Antibody variants against a cyclin-dependent kinases regulatory subunit

The target is the cyclin-dependent kinases regulatory subunit from Mesangiospermae: MGQIQYSEKYFDDTYEYRHVVLPPDVAKLLPKNRLLSENEWRAIGVQQSRGWVHYAIHRPEPHIMLFRRPLNYQQQQENQAQQAMLAK

The starting antibody Fv, with heavy (HC) and light (LC) chains each numbered sequentially: VH: QVQLQQSGPRLVRPSQTLSLTCAISGDSRSKRRYIWSWIRQSPSRGLEWLGRTQVSSSRRDDYAVSVKSRITVNPDTSRNQFTLQLNSVTPEDTALYYCARLRFIPGSPYHYFAYWGQGTLVTVSS VL: QSALTQPASVSGSPGQSITISCTGTSSDVGSYNGISWYQQHPDKAPKVLLYELTKRASGVSSRFSGSKSGNTASLTISGLQAEDQADYHCSSDTLGSKAVFGGGTKLTVL

Here is the predicted structure of the unmutated complex.
């Protein structure tokens, strides 16, 4: 099985979360005990919208990547774009 | 102590709507890390997860495929409750219904049903 | 099929150890440690014993332990006691908190 599996989202008061399960052939590409940048996890084949941060390592099962982003990420992106236009 | 207290009818006629309520007491702090679920149990199918709801700045509901067209799980945060509605019931929906709270802990991708209601036996018959 | 397979019944004598199996696939058991075990006495709601394969819920005796090999998770009860007579259910939390349950195992303490 070479497919990456994506969990449904879940939430707390601050973040939305998702975890991603890597098949063995992709999991071999993970460096041990190190969080990946967006460019790095996209390079191994993880595909998801912007803003997701690889925030923790689940040591018993490192092939499961843990992601989160701010709960109101889309609104923050819109606000920053508006501020950049006004500052111009 | 978190406690889940269920209420609702024990007998529902075929084609009607089954409606059950789960009231929550004990710990009323942030509820956004809890996922509110319904599970039913019958001799032929054992434990069967039906659906869940979680509410934050948006709402997310997930339902089992077997009931997806007929089910709604509704939170009522003002009364510290949540409800199950199952439409168009048949005798196949006869079961012991449980409400449960599923919670996650950041740093782990796993959840479990930490708290269960006492169960409500619902019979669907004429 | 995502249902988990458990034996219908197991039995043991007080003081012995018994094991209850829970067999699934690589996608619900083999690749995940999201296996939970619930104890259910007659006319009572299920109560969580173990979560995340090996972690005991608060107040659960160390006589209860969990493990897996391949696509089979196991609940082991050591020092079997009369009050352990109950139904035992396994569950798997596959992708996004959806639960899949086993058919349940009736434990009889002889």
């Amino acid at each position: 099985m070479g497919q990456i599996q994506y969990s449904e989202k879940y939430f707390d008061d601050t973040y939305e979360y998702r975890h991603v399960v890597l098949p063995p052939d992709v999991a071999k590409l993970l460096p041990k005990n190190r969080l990946l940048s967006e460019n790095e996890w996209r390079a191994i084949g993880v595909q998801q919208s912007r803003g997701w941060v690889h925030y923790a390592i689940h040591r018993p099962e490192p092939h499961i990547m843990l992601f989160r982003r701010p709960l109101n990420y889309q609104q923050q992106q819109e606000n920053q774009a508006q501020q950049a236009m006004l500052a111009k | 102590q978190v406690q889940l207290q269920q209420s609702g009818p024990r007998l529902v006629r075929p084609s009607q709507t089954l409606s059950l309520t789960c009231a929550i007491s004990g710990d009323s702090r942030s509820k956004r890390r809890y996922i509110w679920s319904w599970i039913r149990q019958s001799p032929s199918r054992g434990l069967e997860w039906l659906g869940r709801t979680q509410v934050s700045s948006s709402r997310r509901d997930d339902y089992a495929v077997s009931v997806k067209s007929r089910i709604t799980v509704n939170p009522d945060t003002s009364r510290n409750q949540f409800t199950l509605q199952l439409n168009s019931v048949t005798p196949e929906d006869t079961a012991l219904y449980y409400c449960a709270r599923l919670r996650f802990i950041p740093g782990s991708p796993y959840h479990y049903f930490a708290y269960w209601g006492q169960g409500t036996l619902v019979t669907v018959s004429s | 099929q995502s249902a988990l397979t458990q034996p219908a019944s197991v039995s043991g004598s007080p003081g012995q150890s018994i094991t209850i199996s829970c067999t699934g696939t690589s996608s619900d058991v083999g690749s995940y440690n999201g296996i939970s075990w619930y104890q259910q006495h007659p006319d009572k709601a299920p109560k969580v014993l173990l979560y995340e394969l090996t972690k005991r819920a608060s107040g659960v005796s160390s006589r209860f332990s969990g493990s897996k090999s391949g696509n089979t998770a196991s609940l082991t009860i050591s020092g079997l006691q009369a009050e352990d007579q109950a139904d035992y259910h396994c569950s798997s939390d596959t992708l996004g908190s959806k639960a899949v349950f086993g058919g349940g195992t009736k434990l009889t303490v002889l």

All structures and binding outcomes here are computed predictions, not measurements.

HC P109, in CDR-H3, nestles against target H19, H58, I64 and L66. In the model, does HC P109G tighten or loosen the complex?

It loosens the modelled complex greatly, and the antibody can no longer be placed reliably. Glycine probably both empties this largely nonpolar site and frees a loop that proline holds rigid.

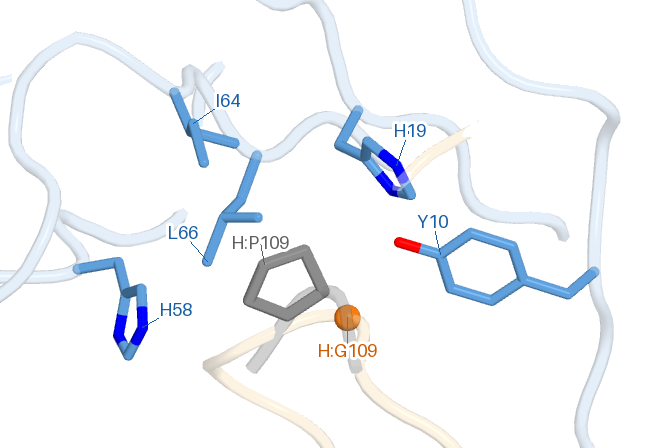
HC P109G with target Y10, H19, H58, I64 and L66; close-ups show the old side chain gray, the new one orange and target residues blue. Only one of the repeated predictions is pictured each time, with dashes for its possible hydrogen bonds; some don't hold up in repeat predictions, and the text doesn't count them.

HC F104, also in CDR-H3, lies against target Y10, F11 and Y17. Is HC F104Q bad news for binding?

Yes, predicted binding suffers badly, and no dependable arrangement of the complex emerges. A flexible, polar glutamine is likely a poor substitute for a ring among these aromatic side chains.

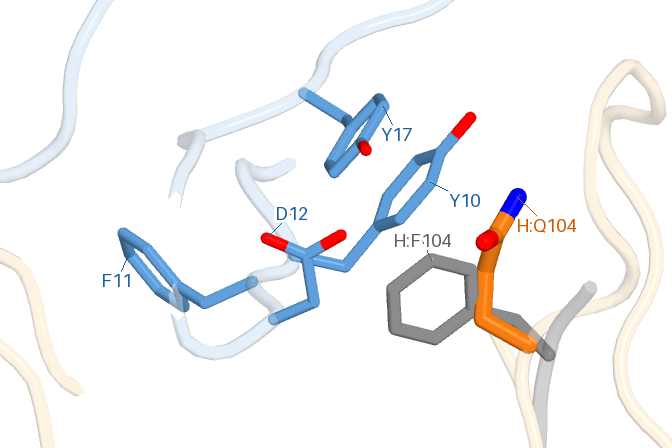
HC F104Q with target Y10, F11, D12 and Y17.

HC P106 in CDR-H3 rests on target Y17, and LC L95 in CDR-L3 on target Q5 and S7. Where does HC P106N with LC L95T belong: stronger binder, weaker binder or no different?

It is a weaker predicted binder. HC N106 hydrogen-bonds to target Y55, while LC T95 only grazes target S7, E8 and H19. The new bond apparently fails to repay the lost packing, though either change could be responsible.

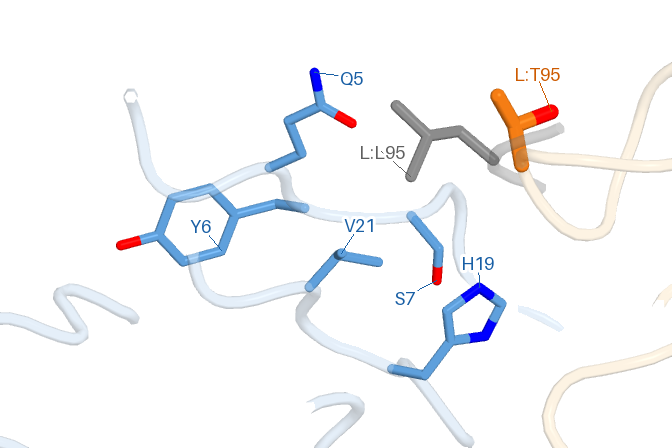
LC L95T with target Q5, Y6, S7, H19 and V21.

The backbone of HC G107 hydrogen-bonds to target Y55, and HC S108 brushes target Y10, H58 and L66. In CDR-L1, LC Y32 meets target V21 and I64, while LC N33 holds target E61 through packing and a backbone hydrogen bond. Would you keep or drop a mutant combining HC G107I, HC S108N, LC Y32F and LC N33L?

Either way, predicted binding hardly shifts, so the starting design stays. LC F32 and L33 preserve the old contacts. HC I107 only skims the target, HC N108 has no stable partner, and HC S56 leaves target F11. The bond to target Y55 passes to the backbone of HC P106, which may cushion these losses.

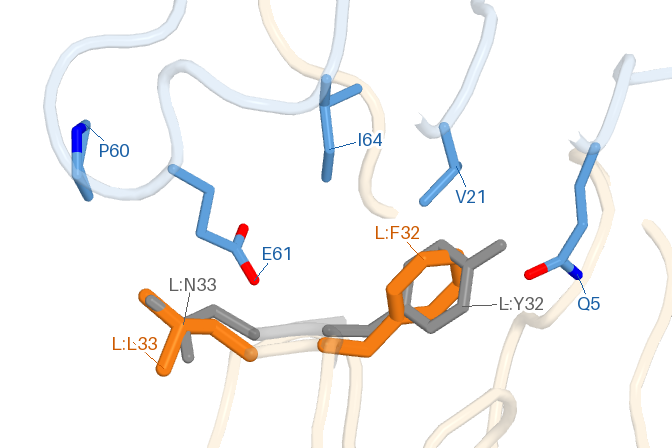
LC Y32F and N33L with target Q5, V21, P60, E61 and I64.

HC S57, in CDR-H2, just reaches target L71, and LC N33 sits against target E61. With HC S57M and LC N33Y, would the antibody lose grip?

No, its predicted grip tightens, and this becomes the best design so far. HC M57 lies against target N72, and LC Y33 covers target P60 and E61 while keeping the backbone bond. HC R32 loses target D13 and LC S31 loses its bond to target H63, but the added packing from one or both larger side chains seems to outweigh that.

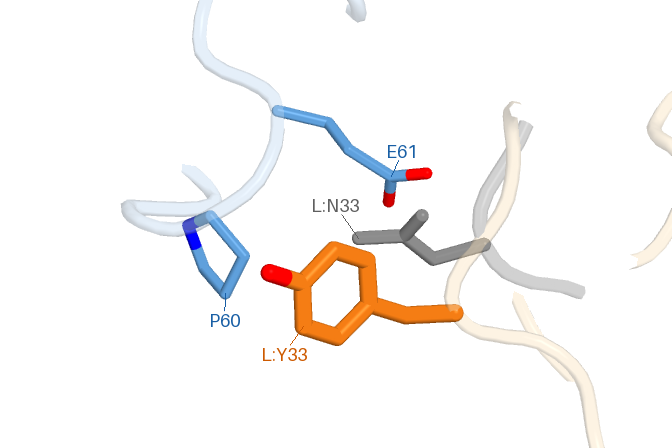
LC N33Y with target P60 and E61.

HC H111, in CDR-H3, leans on target Y10. Is binding diminished by HC H111D?

Yes, predicted binding is sharply diminished. Aspartate makes no lasting contact, and HC F104 loses target F11. A short, charged side chain probably cannot replace a ring against tyrosine.

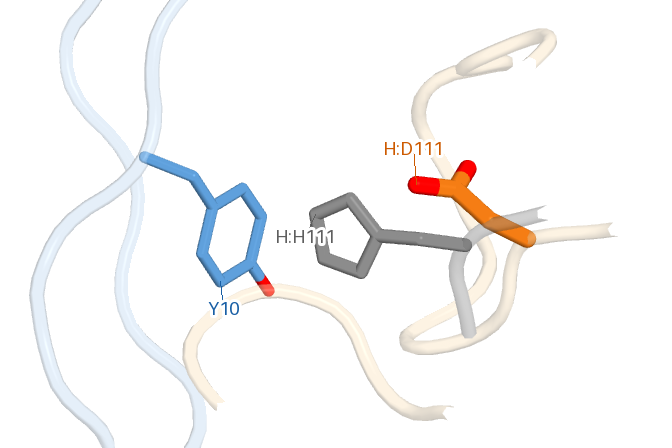
HC H111D with target Y10.

HC P109 occupies the site formed by target H19, H58, I64 and L66. Does HC P109F tighten or loosen the modelled complex?

It loosens it severely, leaving no trustworthy predicted placement. Since glycine also fails, the site likely favors proline's compact shape and fixed backbone, which nonpolar bulk cannot supply.

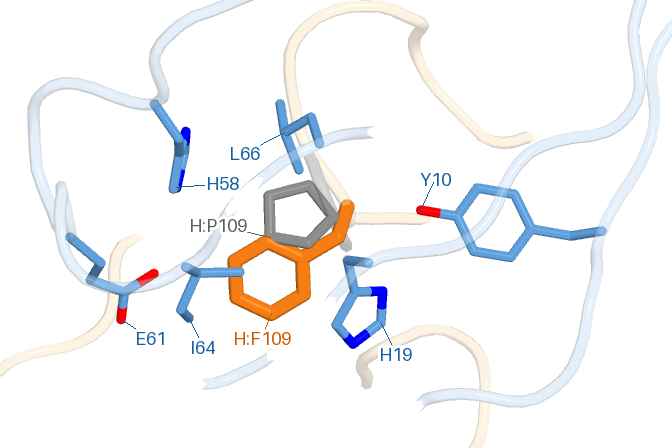
HC P109F with target Y10, H19, H58, E61, I64 and L66.

HC S30 in CDR-H1 grazes target D13, while HC Y110 in CDR-H3 touches and hydrogen-bonds to target E61. Are HC S30A and Y110M together bad news for binding?

No, the prediction is about neutral, and neither change is carried forward. HC A30 still grazes target D13, and HC M110 has no regular partner. New contacts may compensate: HC S108 meets target H58, LC S97 meets target E8, and the LC T94 backbone bonds to target H19.

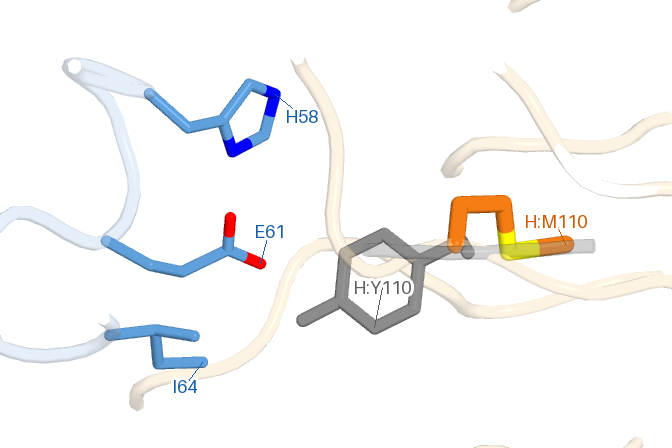
HC Y110M with target H58, E61 and I64.

The ring of HC H111 rests against target Y10. Which bin fits HC H111I: stronger binder, weaker binder or unchanged?

The prediction is a weaker binder. Isoleucine fails to hold target Y10, and other contacts go too: HC F104 with target F11, HC P109 with target I64, and the hydrogen bond from LC E52 to target H58. LC S31 regains its bond to target H63. Hydrophobicity alone seems insufficient here.

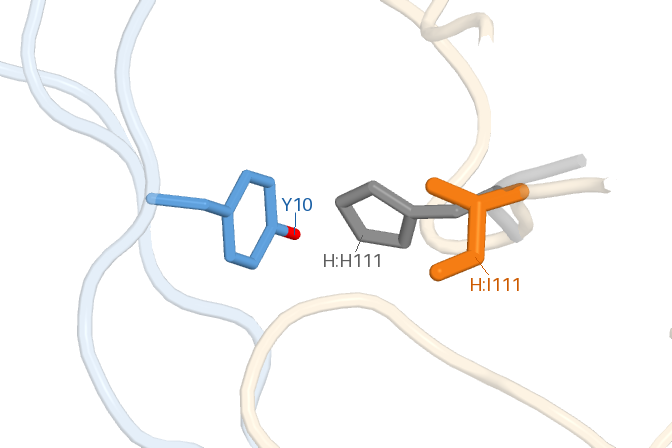
HC H111I with target Y10.

The best design so far still pairs HC H111 with target Y10. Would you keep or drop HC H111F?

Keep it; predicted binding improves, and the change is carried forward. Phenylalanine retains the contact with target Y10. Its flat ring probably fits much as histidine's does, with more nonpolar surface.

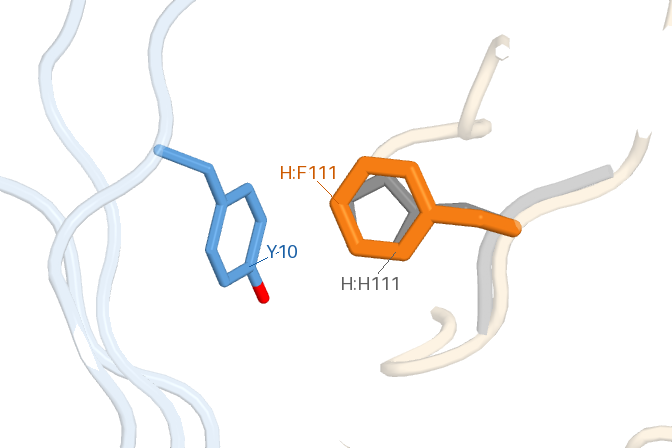
HC H111F with target Y10.

HC K31 in CDR-H1 has no stable partner, HC S56 touches target F11, HC M57 touches target N72, and the HC G107 backbone bonds to target Y55. Would a mutant with HC K31L, S56A, M57S and G107S lose grip?

Yes, its predicted grip loosens greatly. HC L31 remains unengaged, HC A56 and S107 keep the old contacts, and HC S57 meets target L71 and bonds to target N72. HC R33 swaps target F11 for a salt bridge to target D13, and HC Q54 bonds to the target F11 backbone. Lost packing of HC F104 on target F11 and HC R60 on target E8 may matter, but the contacts do not clearly explain so large a drop.

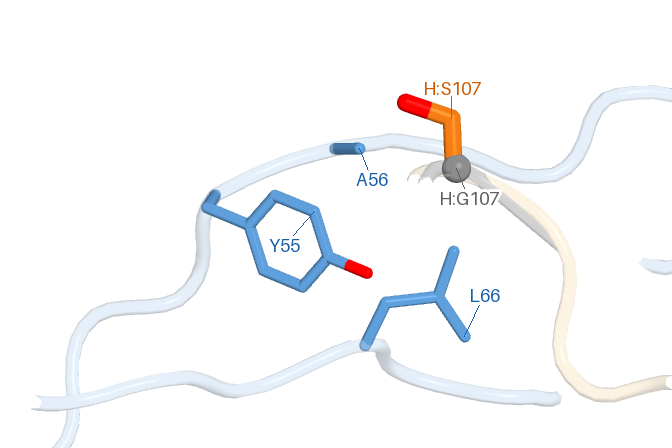
HC G107S with target Y55, A56 and L66.

HC S56 and F111 lie against target F11 and Y10, respectively. Is binding diminished by HC S56T with F111Y?

Yes, it is diminished in the model. HC T56 keeps its contact, but HC Y111 no longer holds target Y10. HC R33 loses target F11, and LC L95 trades target H19 for Y10. The added hydroxyl at HC 111 may fit poorly, although threonine could share the blame.

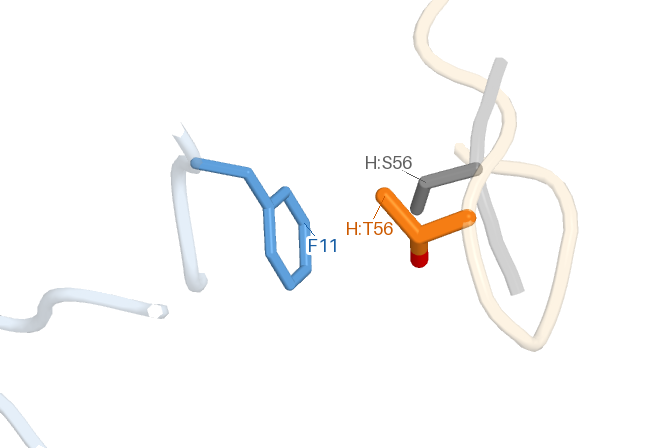
HC S56T with target F11.

HC S56 touches target F11, and HC R60, also in CDR-H2, forms a salt bridge with target E8. HC F104 meets target Y10, F11 and Y17, while HC S108 brushes target Y10, H58 and L66. Do HC S56R, R60F, F104H and S108E together tighten or loosen the complex?

They loosen the modelled complex greatly. HC R56 finds no steady partner, HC F60 gives up the salt bridge to lie on target K9 and F11, HC H104 keeps only target Y10 and Y17, and HC E108 makes glancing contacts. Losing a charge pair and some aromatic packing is a plausible cause, but no change is isolated.

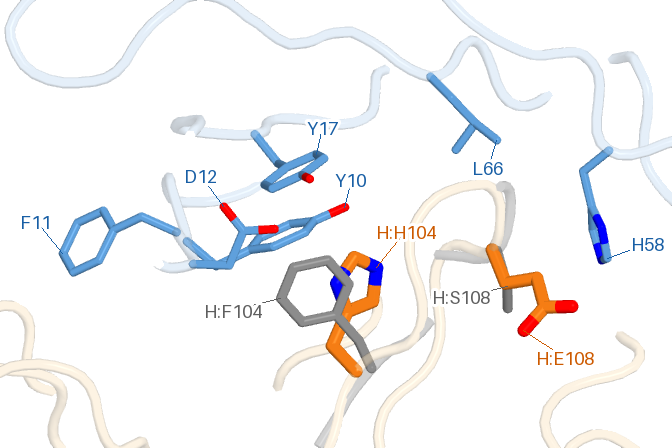
HC F104H and S108E with target Y10, F11, D12, Y17, H58 and L66.

HC M57 touches target N72 and HC F111 touches target Y10. LC Y32 now only grazes target E61, and LC A99 in CDR-L3 makes no lasting contact. Is combining HC M57S, HC F111H, LC Y32I and LC A99W bad news for binding?

No, it is good news: predicted binding rises, and all four changes are carried forward. HC H111 keeps target Y10, while the other three new residues have no stable target partner. HC Q54 gains a hydrogen bond to the target K9 backbone, and LC S31 gains one to target E61. HC S56 leaves target F11, and target E61 loses its packing with HC Y110 and its backbone bond with LC Y33.

The HC changes restore starting residues, so the LC changes may help indirectly by shaping the loops. The contacts do not settle this.

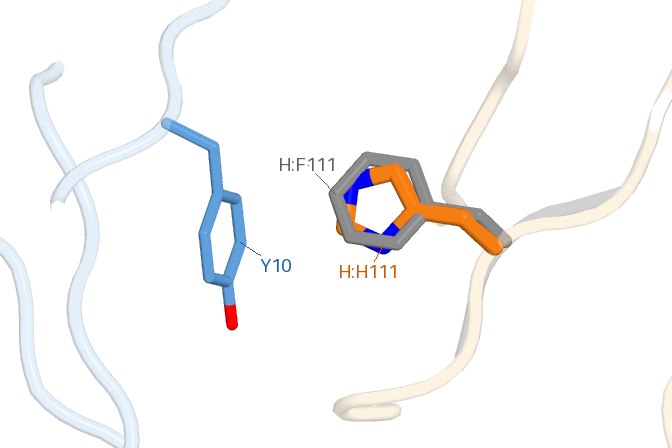
HC F111H with target Y10.

HC P106 rests on target Y17, and HC P109 on target H19, H58, I64 and L66. Does HC P106F with P109S sort as a stronger, weaker or unchanged binder?

It is a much weaker predicted binder. HC F106 moves to target Y55, whose bond to HC G107 disappears. HC S109 keeps target H19 and hydrogen-bonds to target H58, but loses target I64 and L66. Polar bonds probably cannot replace the prolines' packing and stiffness, though each change's share is unknown.

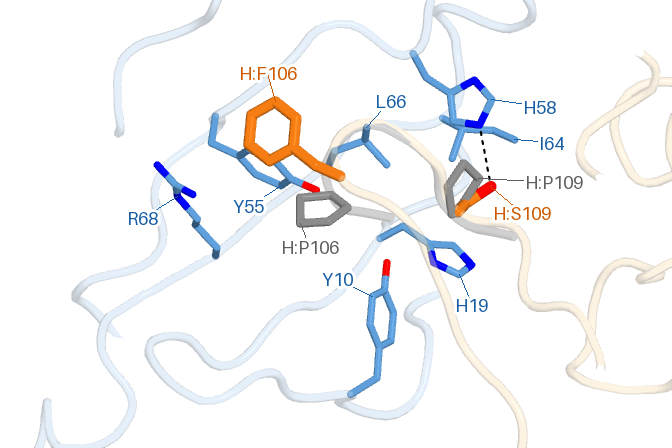
HC P109S and P106F with target Y10, H19, Y55, H58, I64, L66 and R68.

The best design overall differs from the start by LC Y32I, N33Y and A99W, and is predicted to bind far better, with a confidently modelled interface: VH: QVQLQQSGPRLVRPSQTLSLTCAISGDSRSKRRYIWSWIRQSPSRGLEWLGRTQVSSSRRDDYAVSVKSRITVNPDTSRNQFTLQLNSVTPEDTALYYCARLRFIPGSPYHYFAYWGQGTLVTVSS VL: QSALTQPASVSGSPGQSITISCTGTSSDVGSIYGISWYQQHPDKAPKVLLYELTKRASGVSSRFSGSKSGNTASLTISGLQAEDQADYHCSSDTLGSKWVFGGGTKLTVL

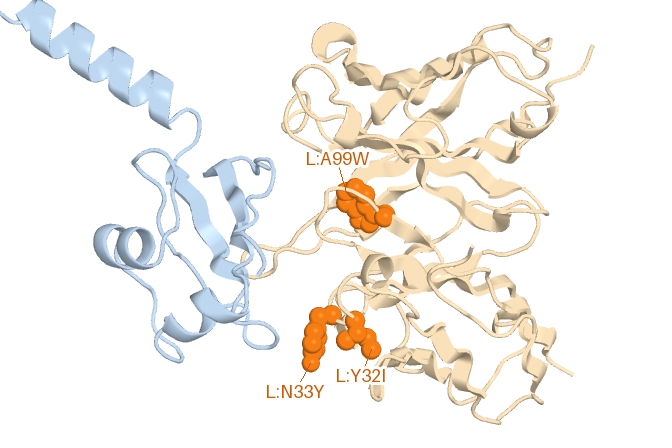
The whole final complex, with the target pale blue, the binder pale orange and side chains that differ from the start as orange spheres.

Against this target, the predictions favor an interface built on CDR-H3. They favor a compact proline at HC 109 against target H19, H58, I64 and L66, phenylalanine at HC 104 among target Y10, F11 and Y17, and histidine or phenylalanine at HC 111 against target Y10. HC P106 and G107 add contacts with target Y17 and Y55, though neither is tested alone.

Around that core, the favored design lays aromatic LC Y33 over target P60 and E61, offers hydrogen bonds to target E61 from LC S31 and HC Y110, and pairs HC R59 with acidic target E8. The predictions disfavor glycine or a bulky ring at HC 109, glutamine at HC 104, and aspartate or isoleucine at HC 111, and they suggest that core packing should not be traded for new hydrogen bonds.